The target is a four-helix bundle copper-binding protein from Priestia, with this sequence: MTKQECLKALRQCLAACNTCYTECLKEKDINHMRECIKTDRQCAMIVSLTMKTIELEGSFVKETCELCAMVCDQCAKECEKHDPPHCKECAQACKVCAAACRELVA

The binder is a nanobody of 118 residues, which starts as: QVQLQESGGGLVQAGGSLRLSCAASAAGFEIGRMGWYRQAPGKERAAAAAAFINGVTYAADSVKGRFTISRDNAKNTVYLQMNSLKPEDTAVYYCAASLLVYPPRKYWGQGTQVTVSS

Predicted starting complex, target first:
Amino acid sequence: MTKQECLKALRQCLAACNTCYTECLKEKDINHMRECIKTDRQCAMIVSLTMKTIELEGSFVKETCELCAMVCDQCAKECEKHDPPHCKECAQACKVCAAACRELVA
Amino acid sequence: QVQLQESGGGLVQAGGSLRLSCAASAAGFEIGRMGWYRQAPGKERAAAAAAFINGVTYAADSVKGRFTISRDNAKNTVYLQMNSLKPEDTAVYYCAASLLVYPPRKYWGQGTQVTVSS
């Protein structure tokens, strides 16, 4: 796993989390989507931090990638509970992203 | 539990083309990333190209514009179309697959030789 491979997975995950967040807010039963909305937002913040940390070659890349993988797993687990396509796509992107982050710093 | 079957290597003249294939059998597992690494004589194994299950692709700078990776998720198969081949592309090409599991697990093919003559 190269940094450039991992960054591509992170970019797709960020896009999927932002899309899922936005589309969940359009649901008629927004209360059913509360946890999904929250985890999408949190995941997007941590994914963005992780991308920047890798690009800077900064301190704590390993710790940041490990946190990102954990948050992406949580987001995937929540999004899998829901049927809309944006939730399924977000769950898959988060699973891919978590695996990429773990492989990068293994 | 994961087996990789590579094909498509061989000898080709400079400027020619080859297409590599790698089919994976992975009972009960999703394969998050498939791709190729290559190892030239006297050099370390380096990533050439990869395709993620969600459609993201990667190609190393040395092969961009010449190599195209594609993936058929239904068949767990990845293809590497190699065009405008150069003698410096001569290497053993290894298929690699990474599972969507924790801890991460990576599997390697046996390798296929690609030789580009001048």

The site draws on both ends of the target chain. One helical stretch supplies Gln4, Glu5, Lys8, Ala9 and Gln12, and another supplies Gln92, Ala93, Lys95, Val96, Ala99, Arg102 and Glu103. Met1, Thr2 and Ala106 lie in loops. Residues are numbered sequentially along each chain, not by an antibody scheme.

Every structure and outcome here comes from computation, with nothing measured in an assay. Each trial mutates the parent sequence, meaning the best design so far, and is compared with it.

Would one expect Glu30 to Asp, in the binder's CDR1, to weaken binding? Yes, weaker binding is predicted. Neither side chain keeps a steady contact with the target, so the contacts do not explain the loss.

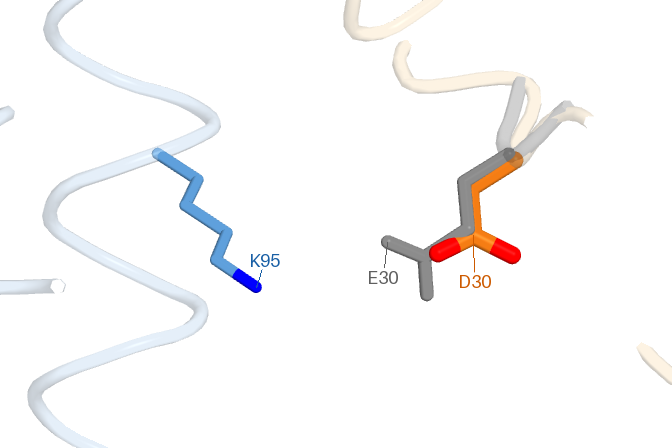
Glu30 to Asp is shown with target Lys95, with the old side chain in gray, the new one in orange and the target in blue. In every panel, a dashed line is a polar contact in that particular model; the text goes by what most predictions agree on, which may be fewer bonds.

Does Asn54 to Arg, in CDR2, gain or lose affinity? It loses a great deal of predicted affinity. Asn54 rests against target Gln92 and Val96, whereas the variant cannot be placed on the target with confidence. A long, charged arginine may be hard to accommodate where a compact, neutral side chain sits.

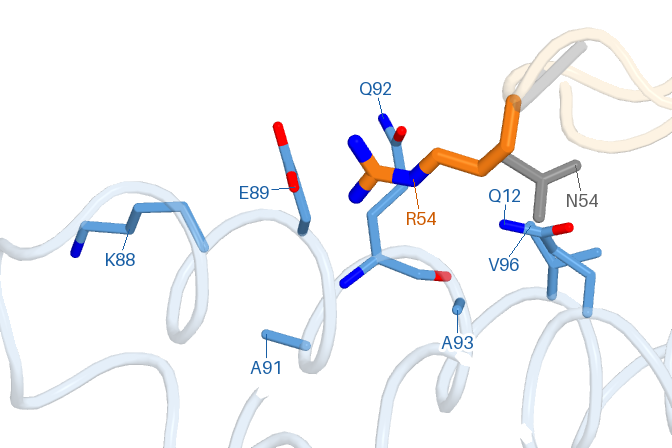
Asn54 to Arg is laid onto the parent's pose, with target residues including Gln12, Gln92 and Val96.

Should you expect Pro104 to Ala, in CDR3, to boost binding? No, expect a steep decline. The proline lies against target Arg102, and with alanine no reliable complex emerges. Proline offers a ring to pack with and also restricts the backbone, so the mutation could cost both contact surface and loop shape.

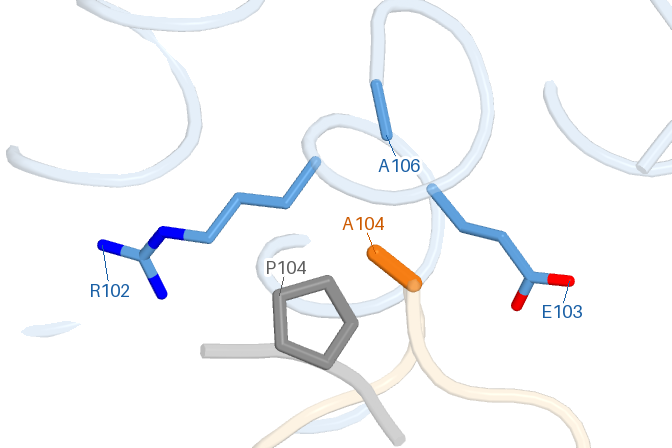
Pro104 to Ala is overlaid on the parent's pose beside target Arg102, Glu103 and Ala106.

Is the Asn54 to Gly variant a stronger binder than the parent sequence? No, it is predicted to be far weaker. Its position on the target is uncertain. Glycine has no side chain to meet target Gln92 and Val96, and it may also loosen CDR2. Together with the arginine result, this suggests a need for a side chain of moderate size.

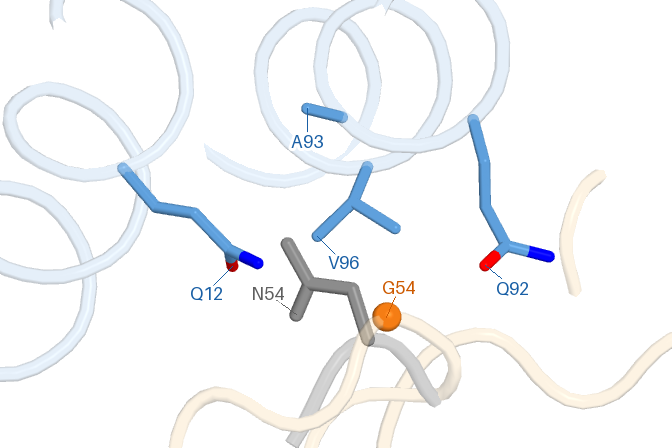
Asn54 to Gly is shown with target Gln12, Gln92, Ala93 and Val96.

Do Phe52 to Ile and Tyr58 to Trp in CDR2, together with Leu100 to Phe in CDR3, leave the target bound more firmly? No, much less firmly, by the prediction. In the parent sequence, Phe52 touches target Met1, Glu5, Ala9 and Val96, spanning both helices. Binder Tyr58 meets target Gln4 and Glu5, and binder Leu100 meets target Val96. Reshaping all three leaves no dependable binding mode, and the loss cannot be assigned to any one mutation.

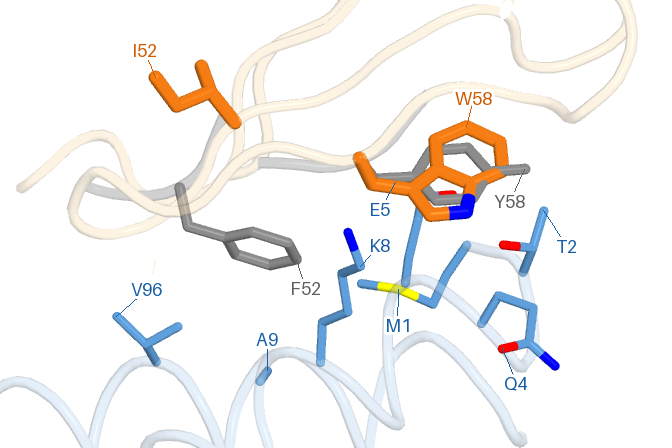
Phe52 to Ile and Tyr58 to Trp are laid onto the parent's pose, near target Met1, Gln4, Glu5, Ala9 and Val96.

Would one expect Val56 to Asp, in CDR2, to reduce binding? Yes, far weaker binding is predicted. Valine nestles against target Lys8 and Gln12, while the variant finds no convincing placement. An acid beside a lysine can look attractive, but much of lysine's side chain is hydrocarbon, and nonpolar packing is probably what this spot rewards.

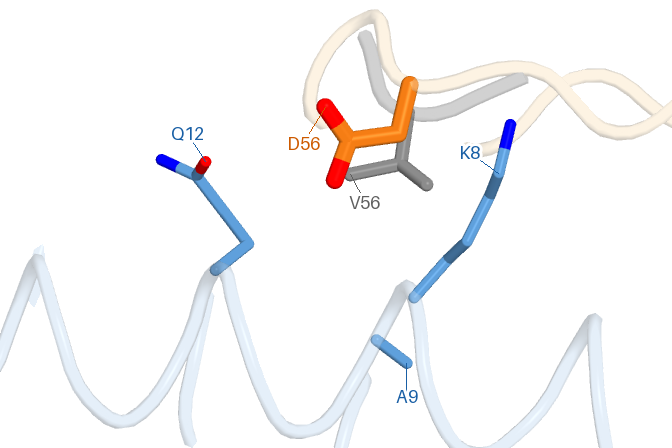
Val56 to Asp is overlaid on the parent's pose beside target Lys8, Ala9 and Gln12.

Does combining Ala50 to Gly, Phe52 to Ile and Pro104 to Gly gain or lose affinity? Computed affinity falls sharply. In the parent sequence, Ala50 of CDR2 only grazes target Glu5, Phe52 spans the helices, and Pro104 leans on target Arg102. The variant has no trustworthy pose. Lost packing and floppier loops are both plausible causes, but the mutations' effects cannot be separated.

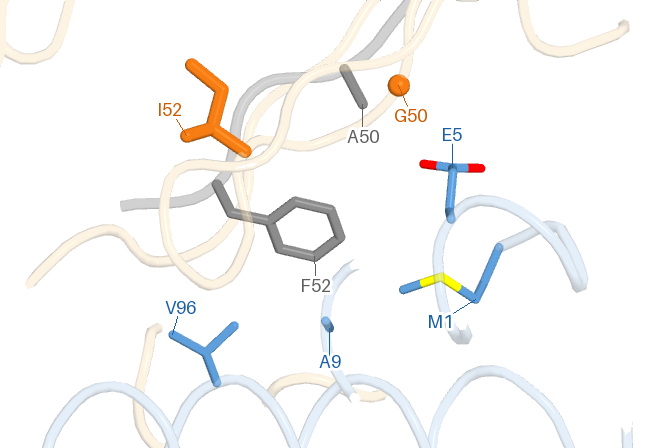
Phe52 to Ile and Ala50 to Gly are laid onto the parent's pose, with target Met1, Glu5, Ala9 and Val96.

Should you expect Arg33 to Val, in CDR1, to improve binding? No, expect a large drop. The arginine forms salt bridges with target Glu5 and Glu103, linking the two halves of the site, and also touches target Met1. Valine is short and uncharged and can make no such bridges, which likely explains why the variant cannot be placed reliably.

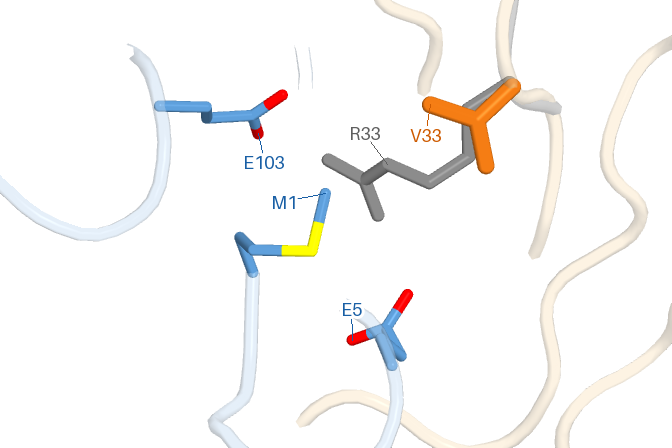
Arg33 to Val is overlaid on the parent's pose with target Met1, Glu5 and Glu103.

Does Tyr58 to Arg make a stronger binder? No, a much weaker one is predicted. Tyrosine lies against target Gln4 and Glu5. Arginine could in principle pair with that glutamate, yet no well-defined complex results. The broad aromatic ring seems more useful here than a complementary charge.

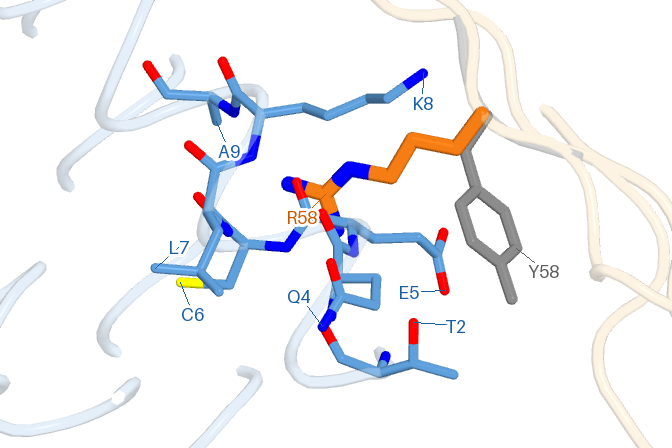
Tyr58 to Arg is laid onto the parent's pose, with target residues including Gln4, Glu5 and Lys8.

Is the target held more firmly after Arg33 to Leu, Tyr58 to Glu and, in CDR3, Tyr102 to Arg? No, the modelled hold is far weaker. The variant's pose is uncertain, but the parent's contacts suggest several liabilities. Leucine gives up the salt bridges to target Glu5 and Glu103, the new glutamate would lie near target Glu5, and the new arginine would face the target's own Arg102. Any of these could contribute.

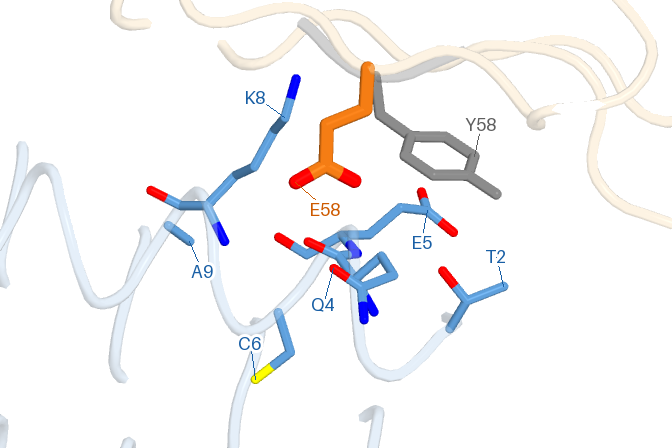
Tyr58 to Glu is overlaid on the parent's pose near target Gln4, Glu5 and Lys8.

Is the Val56 to Ile variant predicted to bind less well than the parent sequence? No, it is predicted to bind better. Isoleucine keeps the contacts with target Lys8 and Gln12 and also reaches target Ala9, although binder Phe52 loses its own contact with that alanine. The extra carbon probably fills the space better while preserving valine's nonpolar character and its branch next to the backbone. This variant becomes the parent sequence.

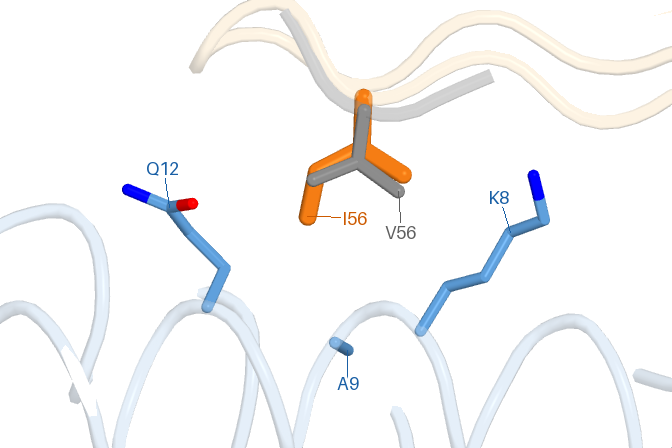
Val56 to Ile is shown with target Lys8, Ala9 and Gln12.

Does Ala50 to Ser gain or lose affinity? It gains predicted affinity. Where alanine only brushes target Glu5, serine makes a hydrogen bond to it. A hydroxyl is a good partner for a carboxylate and adds little bulk. That apparently outweighs the loss of a hydrogen bond from binder framework residue Tyr37 to the backbone of target Met1. Ser50 joins Ile56 in the parent sequence.

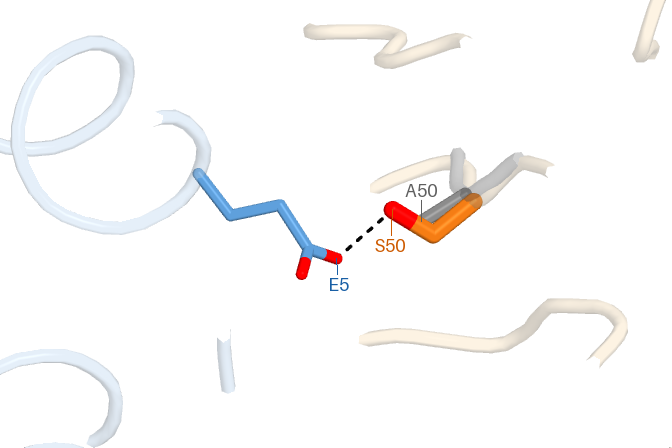
Ala50 to Ser is shown with target Glu5.

Should you expect Phe52 to Leu to boost binding? No, expect a severe decline. In this parent sequence the phenylalanine covers target Met1, Glu5 and Val96, and with leucine the binder has no clear place on the target. Both residues are hydrophobic, so the size and flat shape of the ring seem to matter.

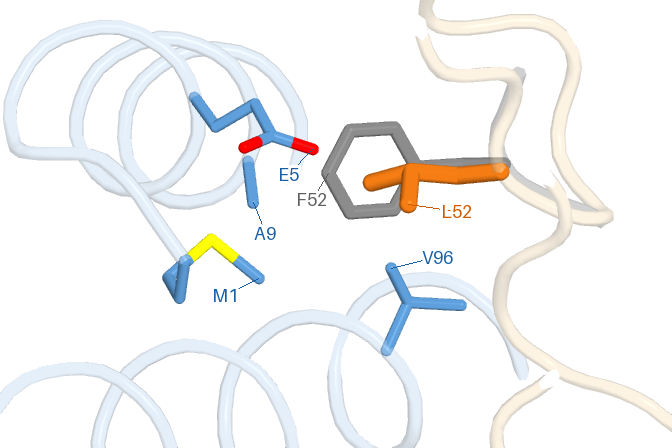
Phe52 to Leu is shown with target Met1, Glu5, Ala9 and Val96.

Is the Phe52 to Tyr variant a stronger binder? No, it is computed to be far weaker. The ring is retained, yet the complex again becomes uncertain. Tyrosine differs only by a hydroxyl, which suggests that the space among target Met1, Glu5 and Val96 tolerates little extra length or polarity.

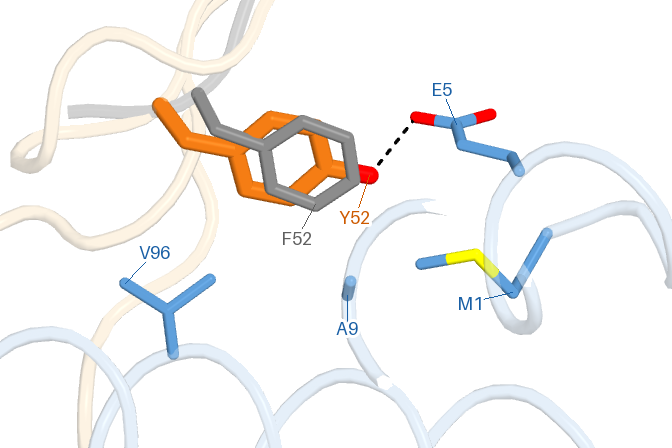
Phe52 to Tyr is shown with target Met1, Glu5, Ala9 and Val96.

Does Ile56 to Leu leave the target bound more firmly? No, less firmly in the prediction. Leucine touches the same target residues, Lys8, Ala9 and Gln12, and binder Asn54 even gains a hydrogen bond to target Gln12, so the contacts do not account for the decline. Moving the branch away from the backbone may give a poorer fit.

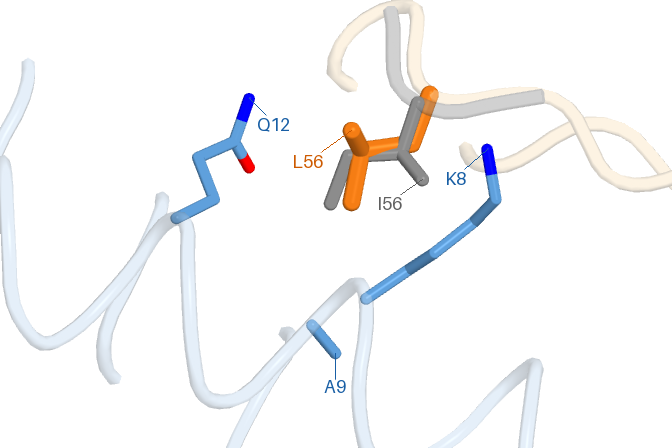
Ile56 to Leu is shown with target Lys8, Ala9 and Gln12.

Would one expect Arg33 to Glu to weaken binding? Yes, a large loss is predicted. The mutation puts a negative charge where arginine pairs with target Glu5 and Glu103, and no credible pose remains. Repulsion is likely, though neutral valine also fares badly, so losing the salt bridges may be enough.

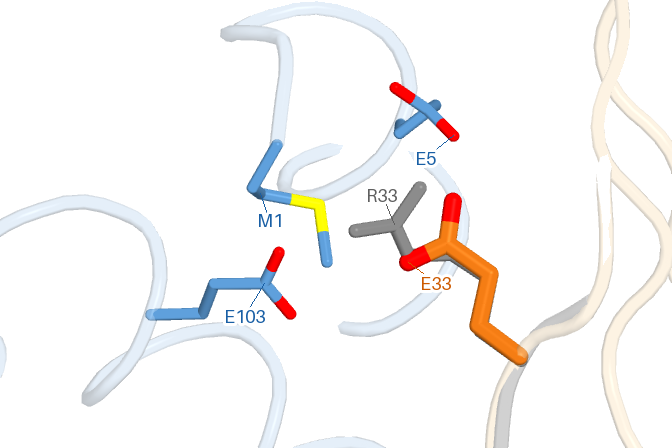
Arg33 to Glu is laid onto the parent's pose with target Met1, Glu5 and Glu103.

Does combining Asn54 to Thr, Leu100 to Ile and Tyr102 to Asp gain or lose affinity? It gains modelled affinity. Thr54 keeps asparagine's contacts with target Gln92 and Val96 and adds target Gln12, touching it and hydrogen bonding through both backbone and side chain. Leu100 lies against target Lys95 in the parent sequence, and Ile100 extends that contact to target Ala99.

Binder Asp102 still rests on target Arg102, as the tyrosine does, but its negative charge adds a salt bridge. Elsewhere, binder Glu30 gains a hydrogen bond to target Gln92. Each change makes chemical sense, but none is tested alone, so the credit belongs to the set. All three mutations enter the parent sequence.

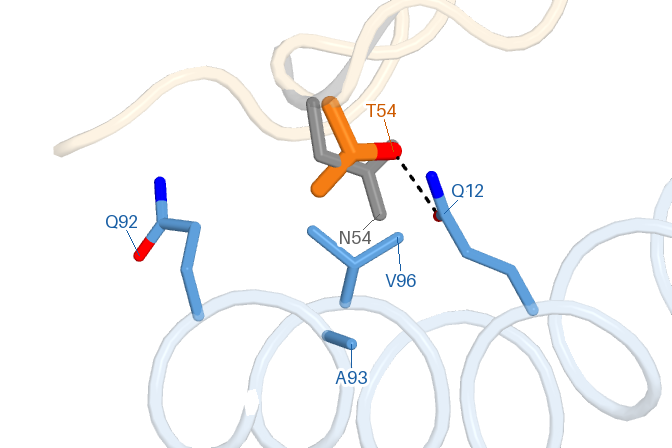
Asn54 to Thr is shown with target Gln12, Gln92, Ala93 and Val96.

Should you expect Ile100 to Met to boost binding? No, expect little change. Methionine keeps the contacts with target Lys95 and Ala99 and adds target Val96, while the hydrogen bond from binder Glu30 to target Gln92 disappears. The gain and loss may offset each other. The parent sequence keeps Ile100.

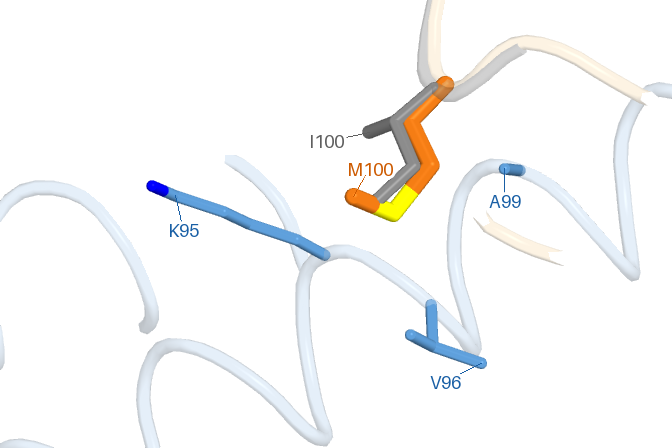
Ile100 to Met is shown with target Lys95, Val96 and Ala99.

Does Phe52 to Tyr make a stronger binder now that the parent sequence carries Thr54, Ile100 and Asp102? No, predicted binding is again far weaker. This time the contacts can be read: tyrosine hydrogen bonds to target Glu5 and stays against Glu5 and Val96, but loses phenylalanine's contacts with target Met1 and Ala9. The new hydrogen bond appears not to repay the lost nonpolar packing.

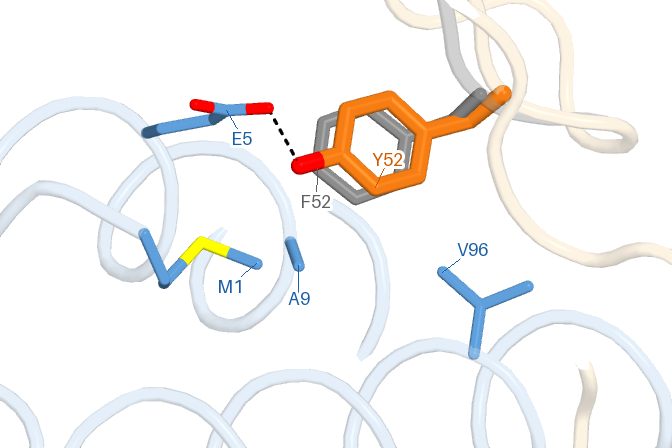
Phe52 to Tyr is shown among target Met1, Glu5, Ala9 and Val96.

The best design overall carries Ala50 to Ser, Asn54 to Thr, Val56 to Ile, Leu100 to Ile and Tyr102 to Asp. It is predicted to bind far better than the starting nanobody, and its interface is modelled with confidence. Its sequence is: QVQLQESGGGLVQAGGSLRLSCAASAAGFEIGRMGWYRQAPGKERAAAASAFITGITYAADSVKGRFTISRDNAKNTVYLQMNSLKPEDTAVYYCAASLIVDPPRKYWGQGTQVTVSS

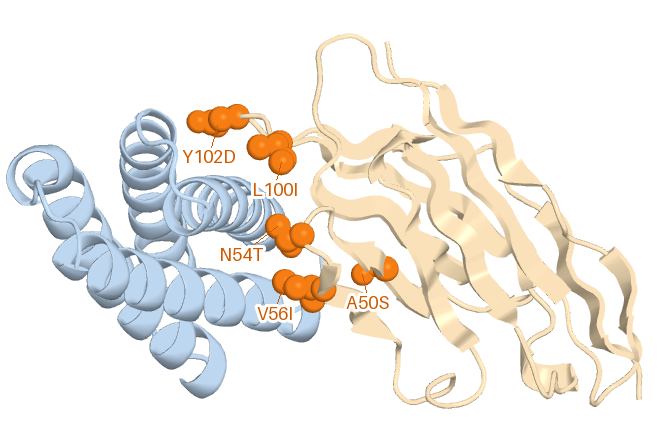
The whole final complex is shown with the target in pale blue, the binder in pale orange and the side chains that differ from the start as orange spheres.

What, then, does this target want from a binder? The predictions favor residues that span its two helical stretches: an arginine at binder position 33 to pair with target Glu5 and Glu103, and a phenylalanine at 52 to cover target Met1, Glu5, Ala9 and Val96. They also favor keeping binder Tyr58 against target Gln4 and Glu5, and binder Pro104 against target Arg102. Binder Ser98 and Lys106 make polar contacts with target Glu103, and binder Thr57 has a backbone hydrogen bond with target Lys8, though no trial tests these.

Around that core, the predictions favor a small hydrogen bond donor, serine, at 50 for target Glu5, and nonpolar isoleucine at 56 against target Lys8 and Gln12. As a set, they favor a compact, polar threonine at 54 for target Gln12, isoleucine at 100 for target Lys95 and Ala99, and an acid at 102 for target Arg102. Methionine serves about as well at 100.

The predictions argue against removing or reversing the charge at 33, replacing Phe52 even with leucine or tyrosine, and putting glycine or arginine at 54. They also disfavor aspartate at 30, aspartate or leucine at 56, arginine at 58 and alanine at 104. On this surface, new polar contacts appear to help when the existing packing is preserved.